# A helical minibinder against an iron-containing alcohol dehydrogenase

The surface that the binder covers on this iron-containing alcohol dehydrogenase from Eubacteriales is built from helices and their adjoining loops. Leucine, isoleucine and valine side chains form a nonpolar stretch beside a group of histidines and aromatic residues, with several acidic side chains nearby. The 93-residue binder lays its second and third helices across this surface.

Target sequence: MTRDFTPDYNSGLAHAIFYALTKYPVIEEKHLHGEVVGFGVLFALLCDEQEEEFLKIYKLNKQLGLPTKLSEIDITPDEFRETITRIPFMSDVNHYPYPITEDMLYQAWNRLKKMSVL

Starting binder: GKKKVRKKYKELLKRYEKKRKKLIKKIKKKFGGKKGEELAKKIEEDYSILRDFYGDHINNLLEDKDFNEKMALRAISDIGKVYEKQEKFYLNQ

Predicted structure:
Amino acid sequence: MTRDFTPDYNSGLAHAIFYALTKYPVIEEKHLHGEVVGFGVLFALLCDEQEEEFLKIYKLNKQLGLPTKLSEIDITPDEFRETITRIPFMSDVNHYPYPITEDMLYQAWNRLKKMSVL
Amino acid sequence: GKKKVRKKYKELLKRYEKKRKKLIKKIKKKFGGKKGEELAKKIEEDYSILRDFYGDHINNLLEDKDFNEKMALRAISDIGKVYEKQEKFYLNQ
Repeated sequence: MTRDFTPDYNSGLAHAIFYALTKYPVIEEKHLHGEVVGFGVLFALLCDEQEEEFLKIYKLNKQLGLPTKLSEIDITPDEFRETITRIPFMSDVNHYPYPITEDMLYQAWNRLKKMSVL
Repeated sequence: GKKKVRKKYKELLKRYEKKRKKLIKKIKKKFGGKKGEELAKKIEEDYSILRDFYGDHINNLLEDKDFNEKMALRAISDIGKVYEKQEKFYLNQ
């Protein structure tokens, strides 16, 4: 339980997203681990419905020039859809307190896209 | 091994903790008053957030069944570069 005092920014989901993305060589060839982990944290916070913390991290990433969009980590929508198919089956989320599903990840992705317009 | 990674990460944290304190002093000297205090508070907040991110990332790499020292040392180096981006941002305020 990570909700009593401070949110867990690097839950198993954020790291599952990081590891899943490393299938694509561009991630390690052109991007810092911190950039990709920070991107994964945005999804973890959205899936956990931590709107206030999501906004705080989103603003920090934008302020520092860290990625908030797939294009900023050189991952296409098709590549990310493939990535999403693998995440629910990764050991990083096996003992997660609620099921991590593809639908949950797609909803978070859609919310993140809307943030880039607002 | 893992001991080397933990040592390198501890050294990174000590280095950037010192840099954070120097950055705050520079910001307070440059701006003064309420603005200086507000920026110092934001710098502290940003460091806390980034430290939590990267601490969890390093721990996950250390606890990975297939521990990879090269990947973990790369992560430490990359984390240092993110801290440098933060310093650069505030020094350009």

All structures and binding effects described here are predicted by computation rather than measured in a laboratory. Each mutant is made from the running best, initially the starting binder, and its mutations are carried forward only if it ranks higher.

## D46N and L61F

Binder D46 rests on target L60 and hydrogen-bonds to Q63, while binder L61 lies against target Y19. Modeled together, D46N and L61F appear to impair binding. The mutant cannot be placed reliably on the target, so its contacts are unknown. Either the lost charge or the bulkier ring could be responsible.

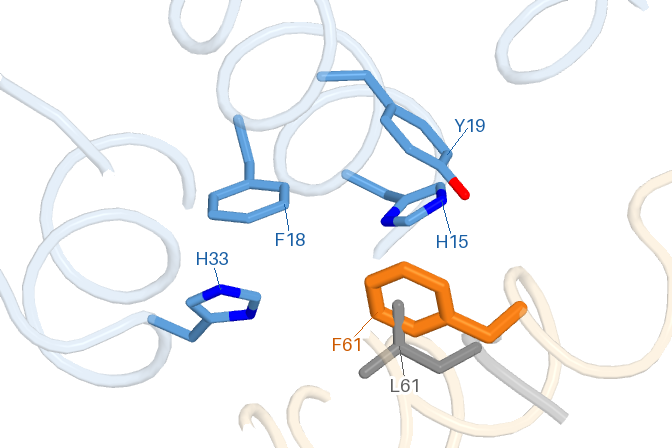
Binder L61F near target H15, F18, Y19 and H33, with the old side chain in gray, the new one in orange and target residues in blue. Here and below, any dashes link polar atoms that lie close in one sampled model; the text goes by what most predictions agree on, which may be fewer bonds.

## D56N

D56N removes a negative charge from the binder that sits close to another on target D8. The variant probably binds about as well as the running best. The asparagine touches target S11, and any repulsion it relieves seems to matter little.

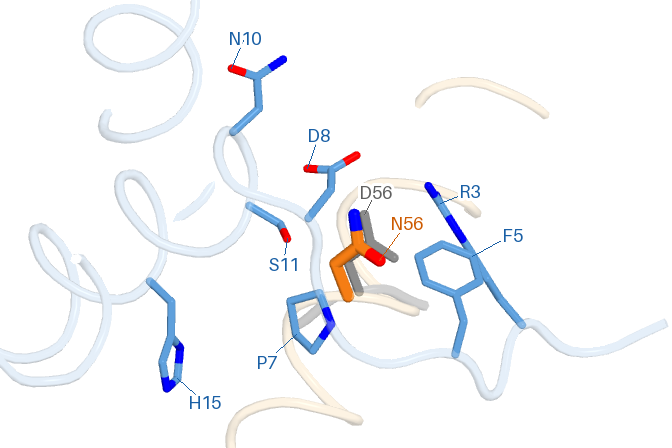
Binder D56N with target D8, N10, S11 and H15.

## L61S and K81Q

L61S shortens the binder leucine that meets target Y19, and K81Q replaces a lysine lying on target L32. This binder is predicted to be a weaker hit than the running best. No dependable bound structure emerges. Loss of nonpolar contact is a plausible cause, but the two mutations cannot be separated.

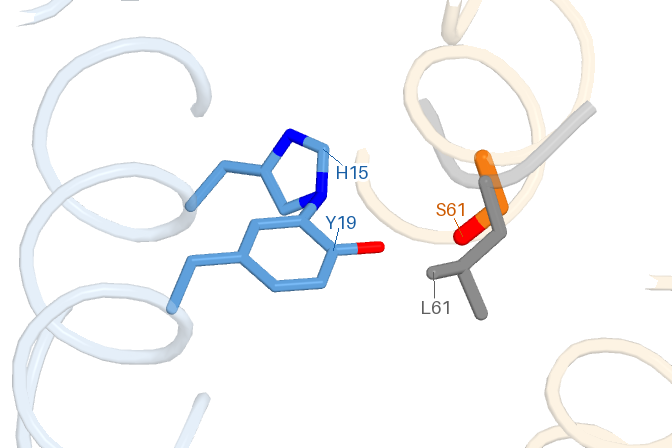
Binder L61S beside target H15 and Y19.

## F53I and V82I

Binder F53 sits against target G38, V41 and I57, and binder V82 touches target L66. The model here carries F53I and V82I, which appear to enhance binding greatly, and it becomes the running best.

Binder I53 keeps target V41 and I57 and exchanges G38 for Y9. Binder I82 reaches target L32 and G34 as well as L66. A compact branched side chain may fit the first site better than a ring, while an extra carbon may fill space at the second. The gain belongs to the pair.

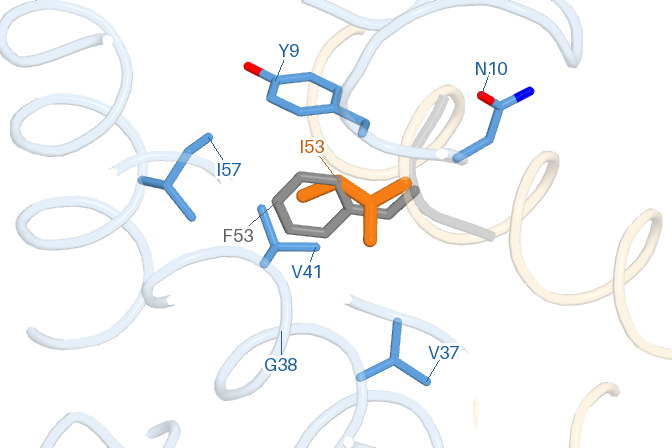
Binder F53I among target Y9, V37, G38, V41 and I57.

## A75I and D78N

A75I and D78N alter two binder residues that meet target H33. The aspartate also hydrogen-bonds to that histidine's backbone and touches target L32. The variant is predicted to bind far worse.

Binder I75 still touches target H33 and N78 keeps the backbone bond. Nearby hydrogen bonds rearrange, however: binder H57 switches from target H33 to H15, and binder R74 loses the backbone of target H31. Crowding by isoleucine, loss of the aspartate's charge, or both may disturb the fit around this target loop.

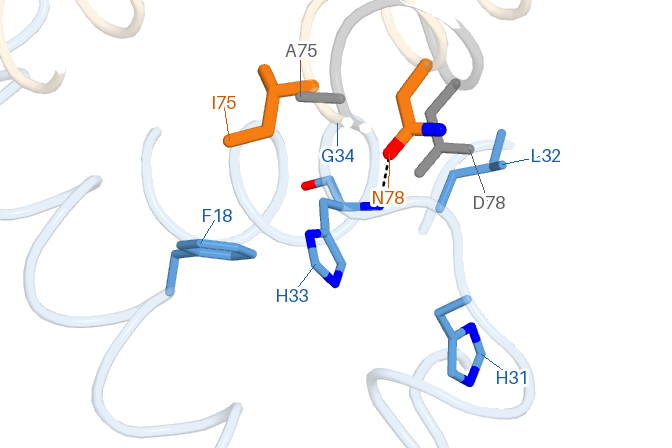
Binder A75I and D78N beside target H31, L32, H33 and G34.

## L61N

In the running best, binder L61 lies against target H15. With L61N, the binder is expected to be a weaker hit. The asparagine only grazes H15, and hydrogen bonds disappear from binder H57 to target H33 and from binder D64 to target Y19. Asparagine is roughly leucine's length but polar, which suggests that this position needs nonpolar surface.

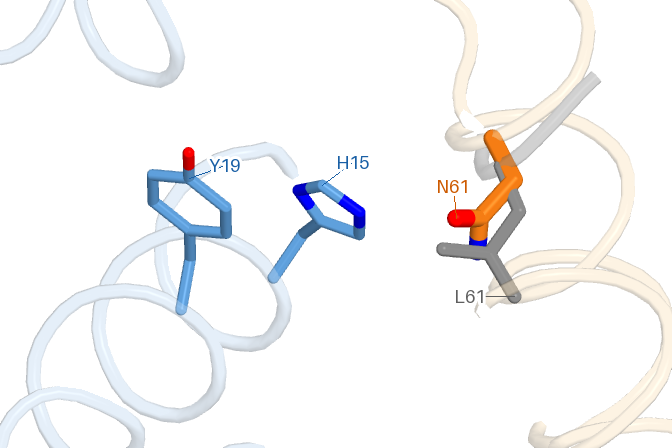
Binder L61N with target H15 and Y19.

## D52R

Binder D52 makes only glancing contact with target Y9. The charge reversal D52R, as modeled, appears to leave binding unaffected. Arginine lies against Y9 and hydrogen-bonds to the backbone of target P7, but binder D64 and M71 lose their packing against target Y19. These gains and losses may cancel.

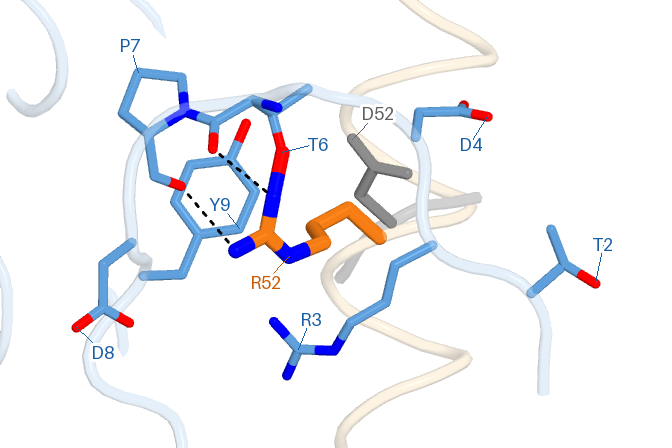
Binder D52R near target P7, D8 and Y9.

## L61P and R74E

L61P replaces the binder leucine on target H15. R74E replaces an arginine that forms a salt bridge with target E28, hydrogen-bonds to the backbones of E28 and H31, and leans on H33. This variant is computed to bind far worse.

Its position on the target is too uncertain to read contacts from. Both mutations are plausible causes, since proline tends to disrupt helices and glutamate would bring a like charge toward target E28.

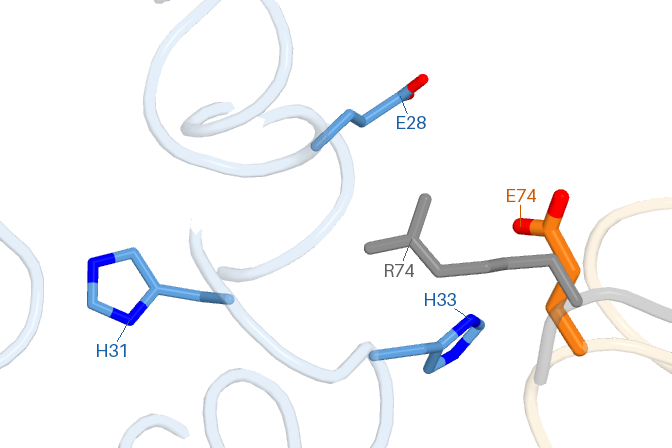
Binder R74E with target E28, H31 and H33.

## K42L and D64G

Binder K42 has no persistent partner on the target, whereas binder D64, in a loop, touches and hydrogen-bonds to target Y19. The binder with K42L and D64G is predicted to be comparable to the running best. Neither new residue holds a contact, so the bond to Y19 seems dispensable in this setting.

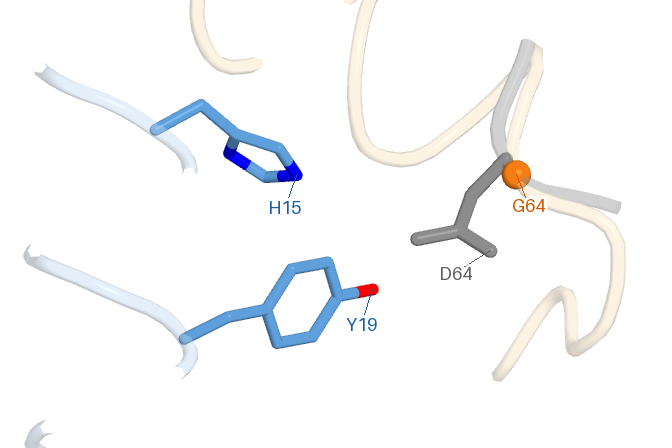
Binder D64G near target H15 and Y19.

## D56S

Binder D56 touches target N10 in the running best. D56S is modeled alone and appears to make little difference to binding. Serine finds no lasting partner on the target. Together with D56N, this suggests that the aspartate contributes little overall.

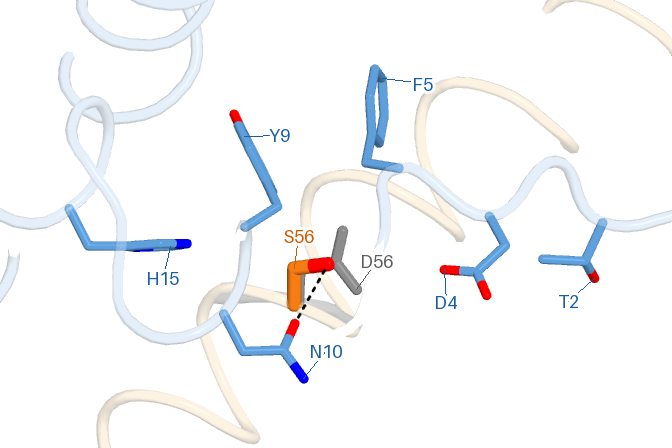
Binder D56S with target Y9, N10 and H15.

## D52R and Q86V

D52R again replaces the binder aspartate that brushes target Y9, and Q86V replaces a glutamine resting on target L64. The variant is predicted to bind better and becomes the running best.

Binder R52 lies on target Y9 and forms a salt bridge with D8, while binder V86 keeps the contact with target L64. Because D52R alone makes little difference on the same background, the gain probably depends on Q86V, by itself or in concert with the arginine. Nonpolar valine may be a better neighbor for leucine than a polar amide is.

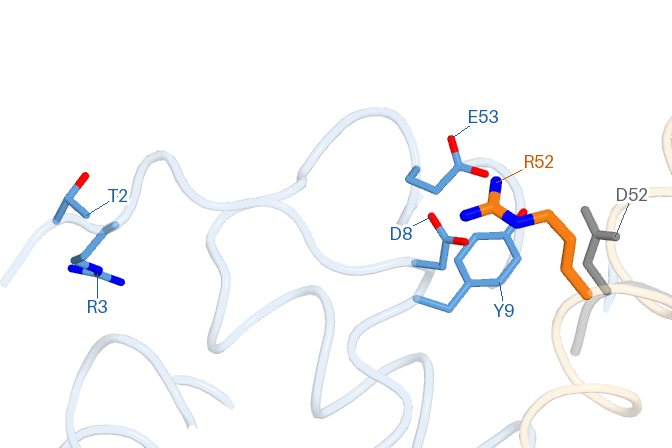
Binder D52R among target R3, D8, Y9 and E53.

## A75S

The methyl group of binder A75 touches target H33, and A75S adds a hydroxyl to it. This binder is predicted to be a stronger hit and takes over as the running best.

Serine keeps the contact and adds a hydrogen bond to H33, and binder Y54 gains one to the backbone of target G34. A histidine ring can donate or accept hydrogen bonds, and serine probably offers it a partner with little added bulk. That reading also fits the poor showing of the mutant containing A75I.

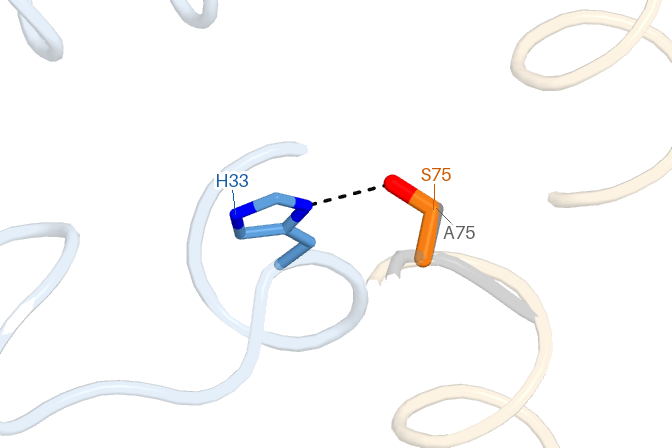
Binder A75S beside target H33.

## L50W and D56S

Binder L50 meets target L60, and binder D56 now touches target S11. When L50W and D56S are modeled together, they appear to impair binding.

Tryptophan spans target L60 and L64, and serine touches target N10. Elsewhere, binder I53 loses target I57, and binder D46 and Y54 lose their hydrogen bonds. Since D56S is tolerated on an earlier background, the large ring is the likelier cause, perhaps because it shifts how the helix sits.

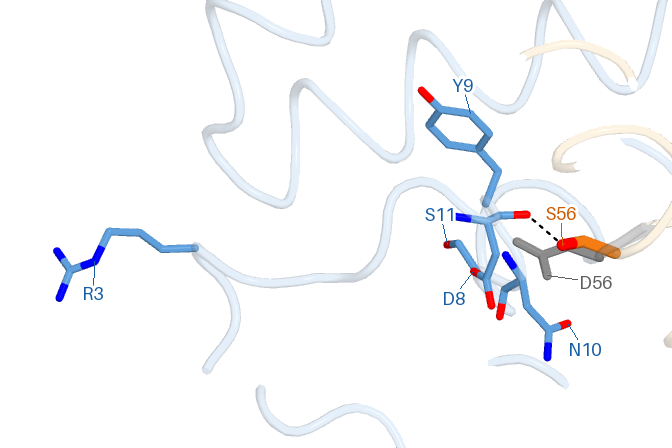
Binder D56S near target D8, Y9, N10 and S11.

## I53T and D78N

I53T introduces a hydroxyl where the binder isoleucine meets target Y9, V41 and I57. D78N neutralizes the binder aspartate on target L32 and H33. The variant is expected to bind far worse.

Threonine only skims target Y9, V37 and V41, whereas asparagine preserves the aspartate's contacts, including the backbone hydrogen bond. Lost nonpolar packing is a natural explanation. Yet both mutants containing D78N fare very poorly, so the charge may matter too.

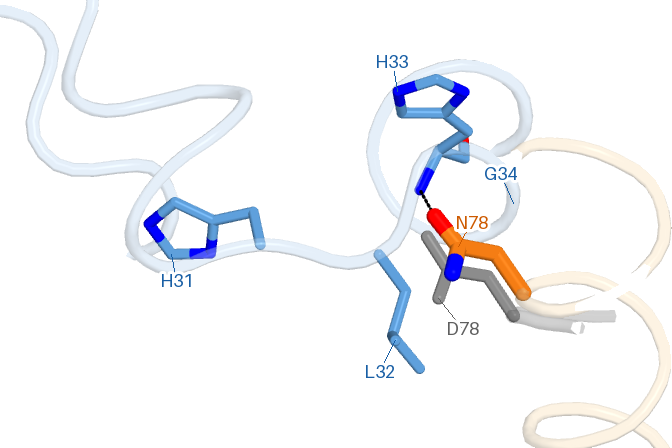
Binder D78N with target H31, L32, H33 and G34.

## K18E and F89I

Binder K18, on the first helix, makes no regular contact with the target, and binder F89 rests on target Q63. With K18E and F89I, the binder is a comparable hit in the prediction. Glutamate likewise has no partner, while isoleucine moves onto target L64. The hydrogen bond to target Q63 passes from binder D46 to K42, suggesting a rearrangement without net benefit.

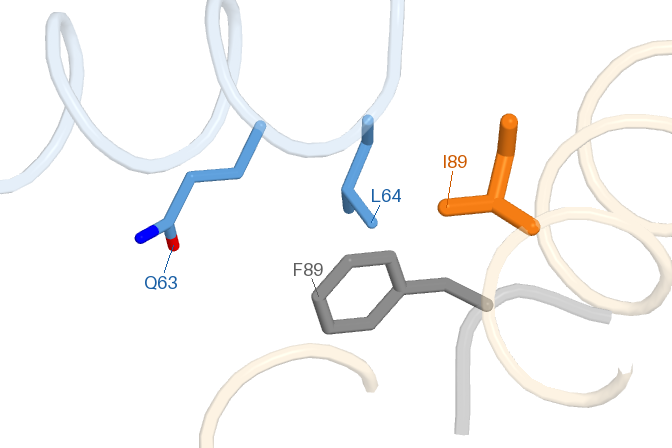
Binder F89I beside target Q63 and L64.

## F89I

Here F89I alone replaces the binder ring that lies on target Q63, and modeled binding appears essentially unchanged. Isoleucine again meets target L64, with much the same shifts nearby. The position seems to accept either nonpolar side chain, and the comparison implies that K18E has little effect.

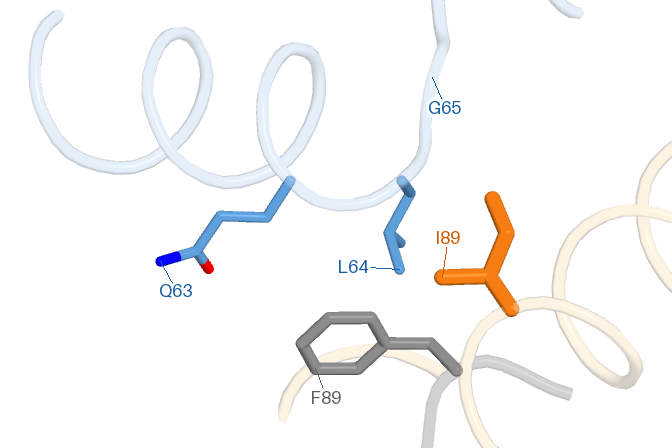
Binder F89I with target Q63, L64 and G65.

## I49M

I49M puts a longer, more flexible side chain where the binder touches target I57 and L60. The variant probably binds about equally well. Methionine keeps both contacts and reaches target K56, while binder Y54 loses touch with target V37. Either side chain seems to cover this nonpolar patch adequately.

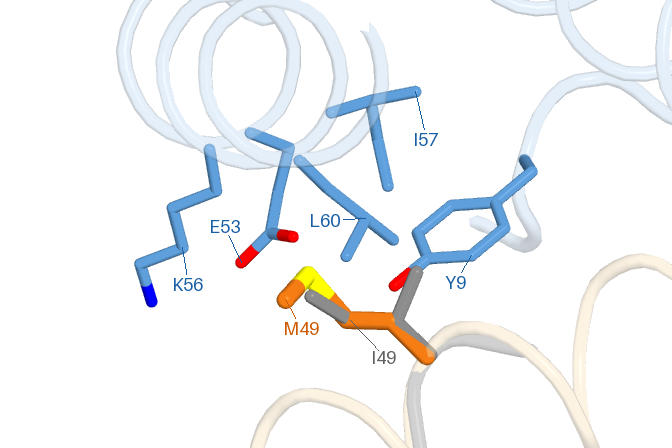
Binder I49M among target K56, I57 and L60.

## The resulting design

The overall best carries D52R, F53I, A75S, V82I and Q86V. It is predicted to bind far better than the starting binder, and its interface is modeled with confidence.

Final binder: GKKKVRKKYKELLKRYEKKRKKLIKKIKKKFGGKKGEELAKKIEEDYSILRRIYGDHINNLLEDKDFNEKMALRSISDIGKIYEKVEKFYLNQ

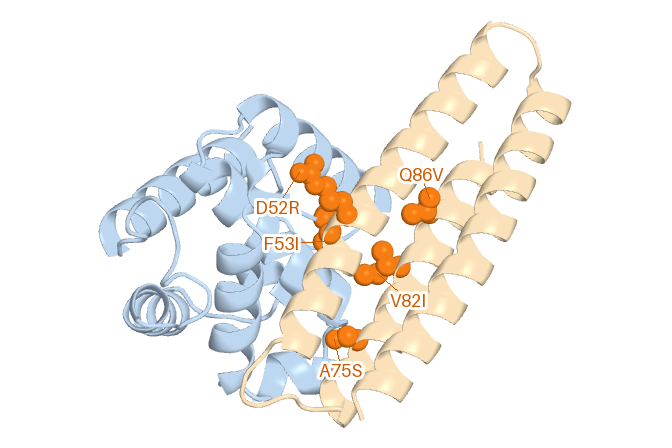
The whole final complex, with the target in pale blue, the binder in pale orange and side chains that differ from the start as orange spheres.

## What this target wants from a binder

The predictions favor medium-sized aliphatic side chains on the target's nonpolar surface: binder I53 against target Y9, V41 and I57, binder I82 against target L32, G34 and L66, and binder V86 against target L64. The evidence for the two isoleucines is shared. Leucine is favored at binder position 61, beside target H15 and Y19.

Around target H33, the favored design is polar. It has a small hydrogen-bonding serine at binder position 75 and retains binder R74 and D78, which grip the target backbone, although neither is tested alone. Arginine suits binder position 52 but brings no clear gain by itself. Binder positions 18, 42, 49, 56, 64 and 89 tolerate the substitutions tried.

The predictions argue against a polar residue at binder position 61. Less certainly, because the mutations come in pairs, they also disfavor proline or phenylalanine there, added bulk at 50, a large side chain at 75, a polar one at 53, and loss of the original charge at 74 or 78.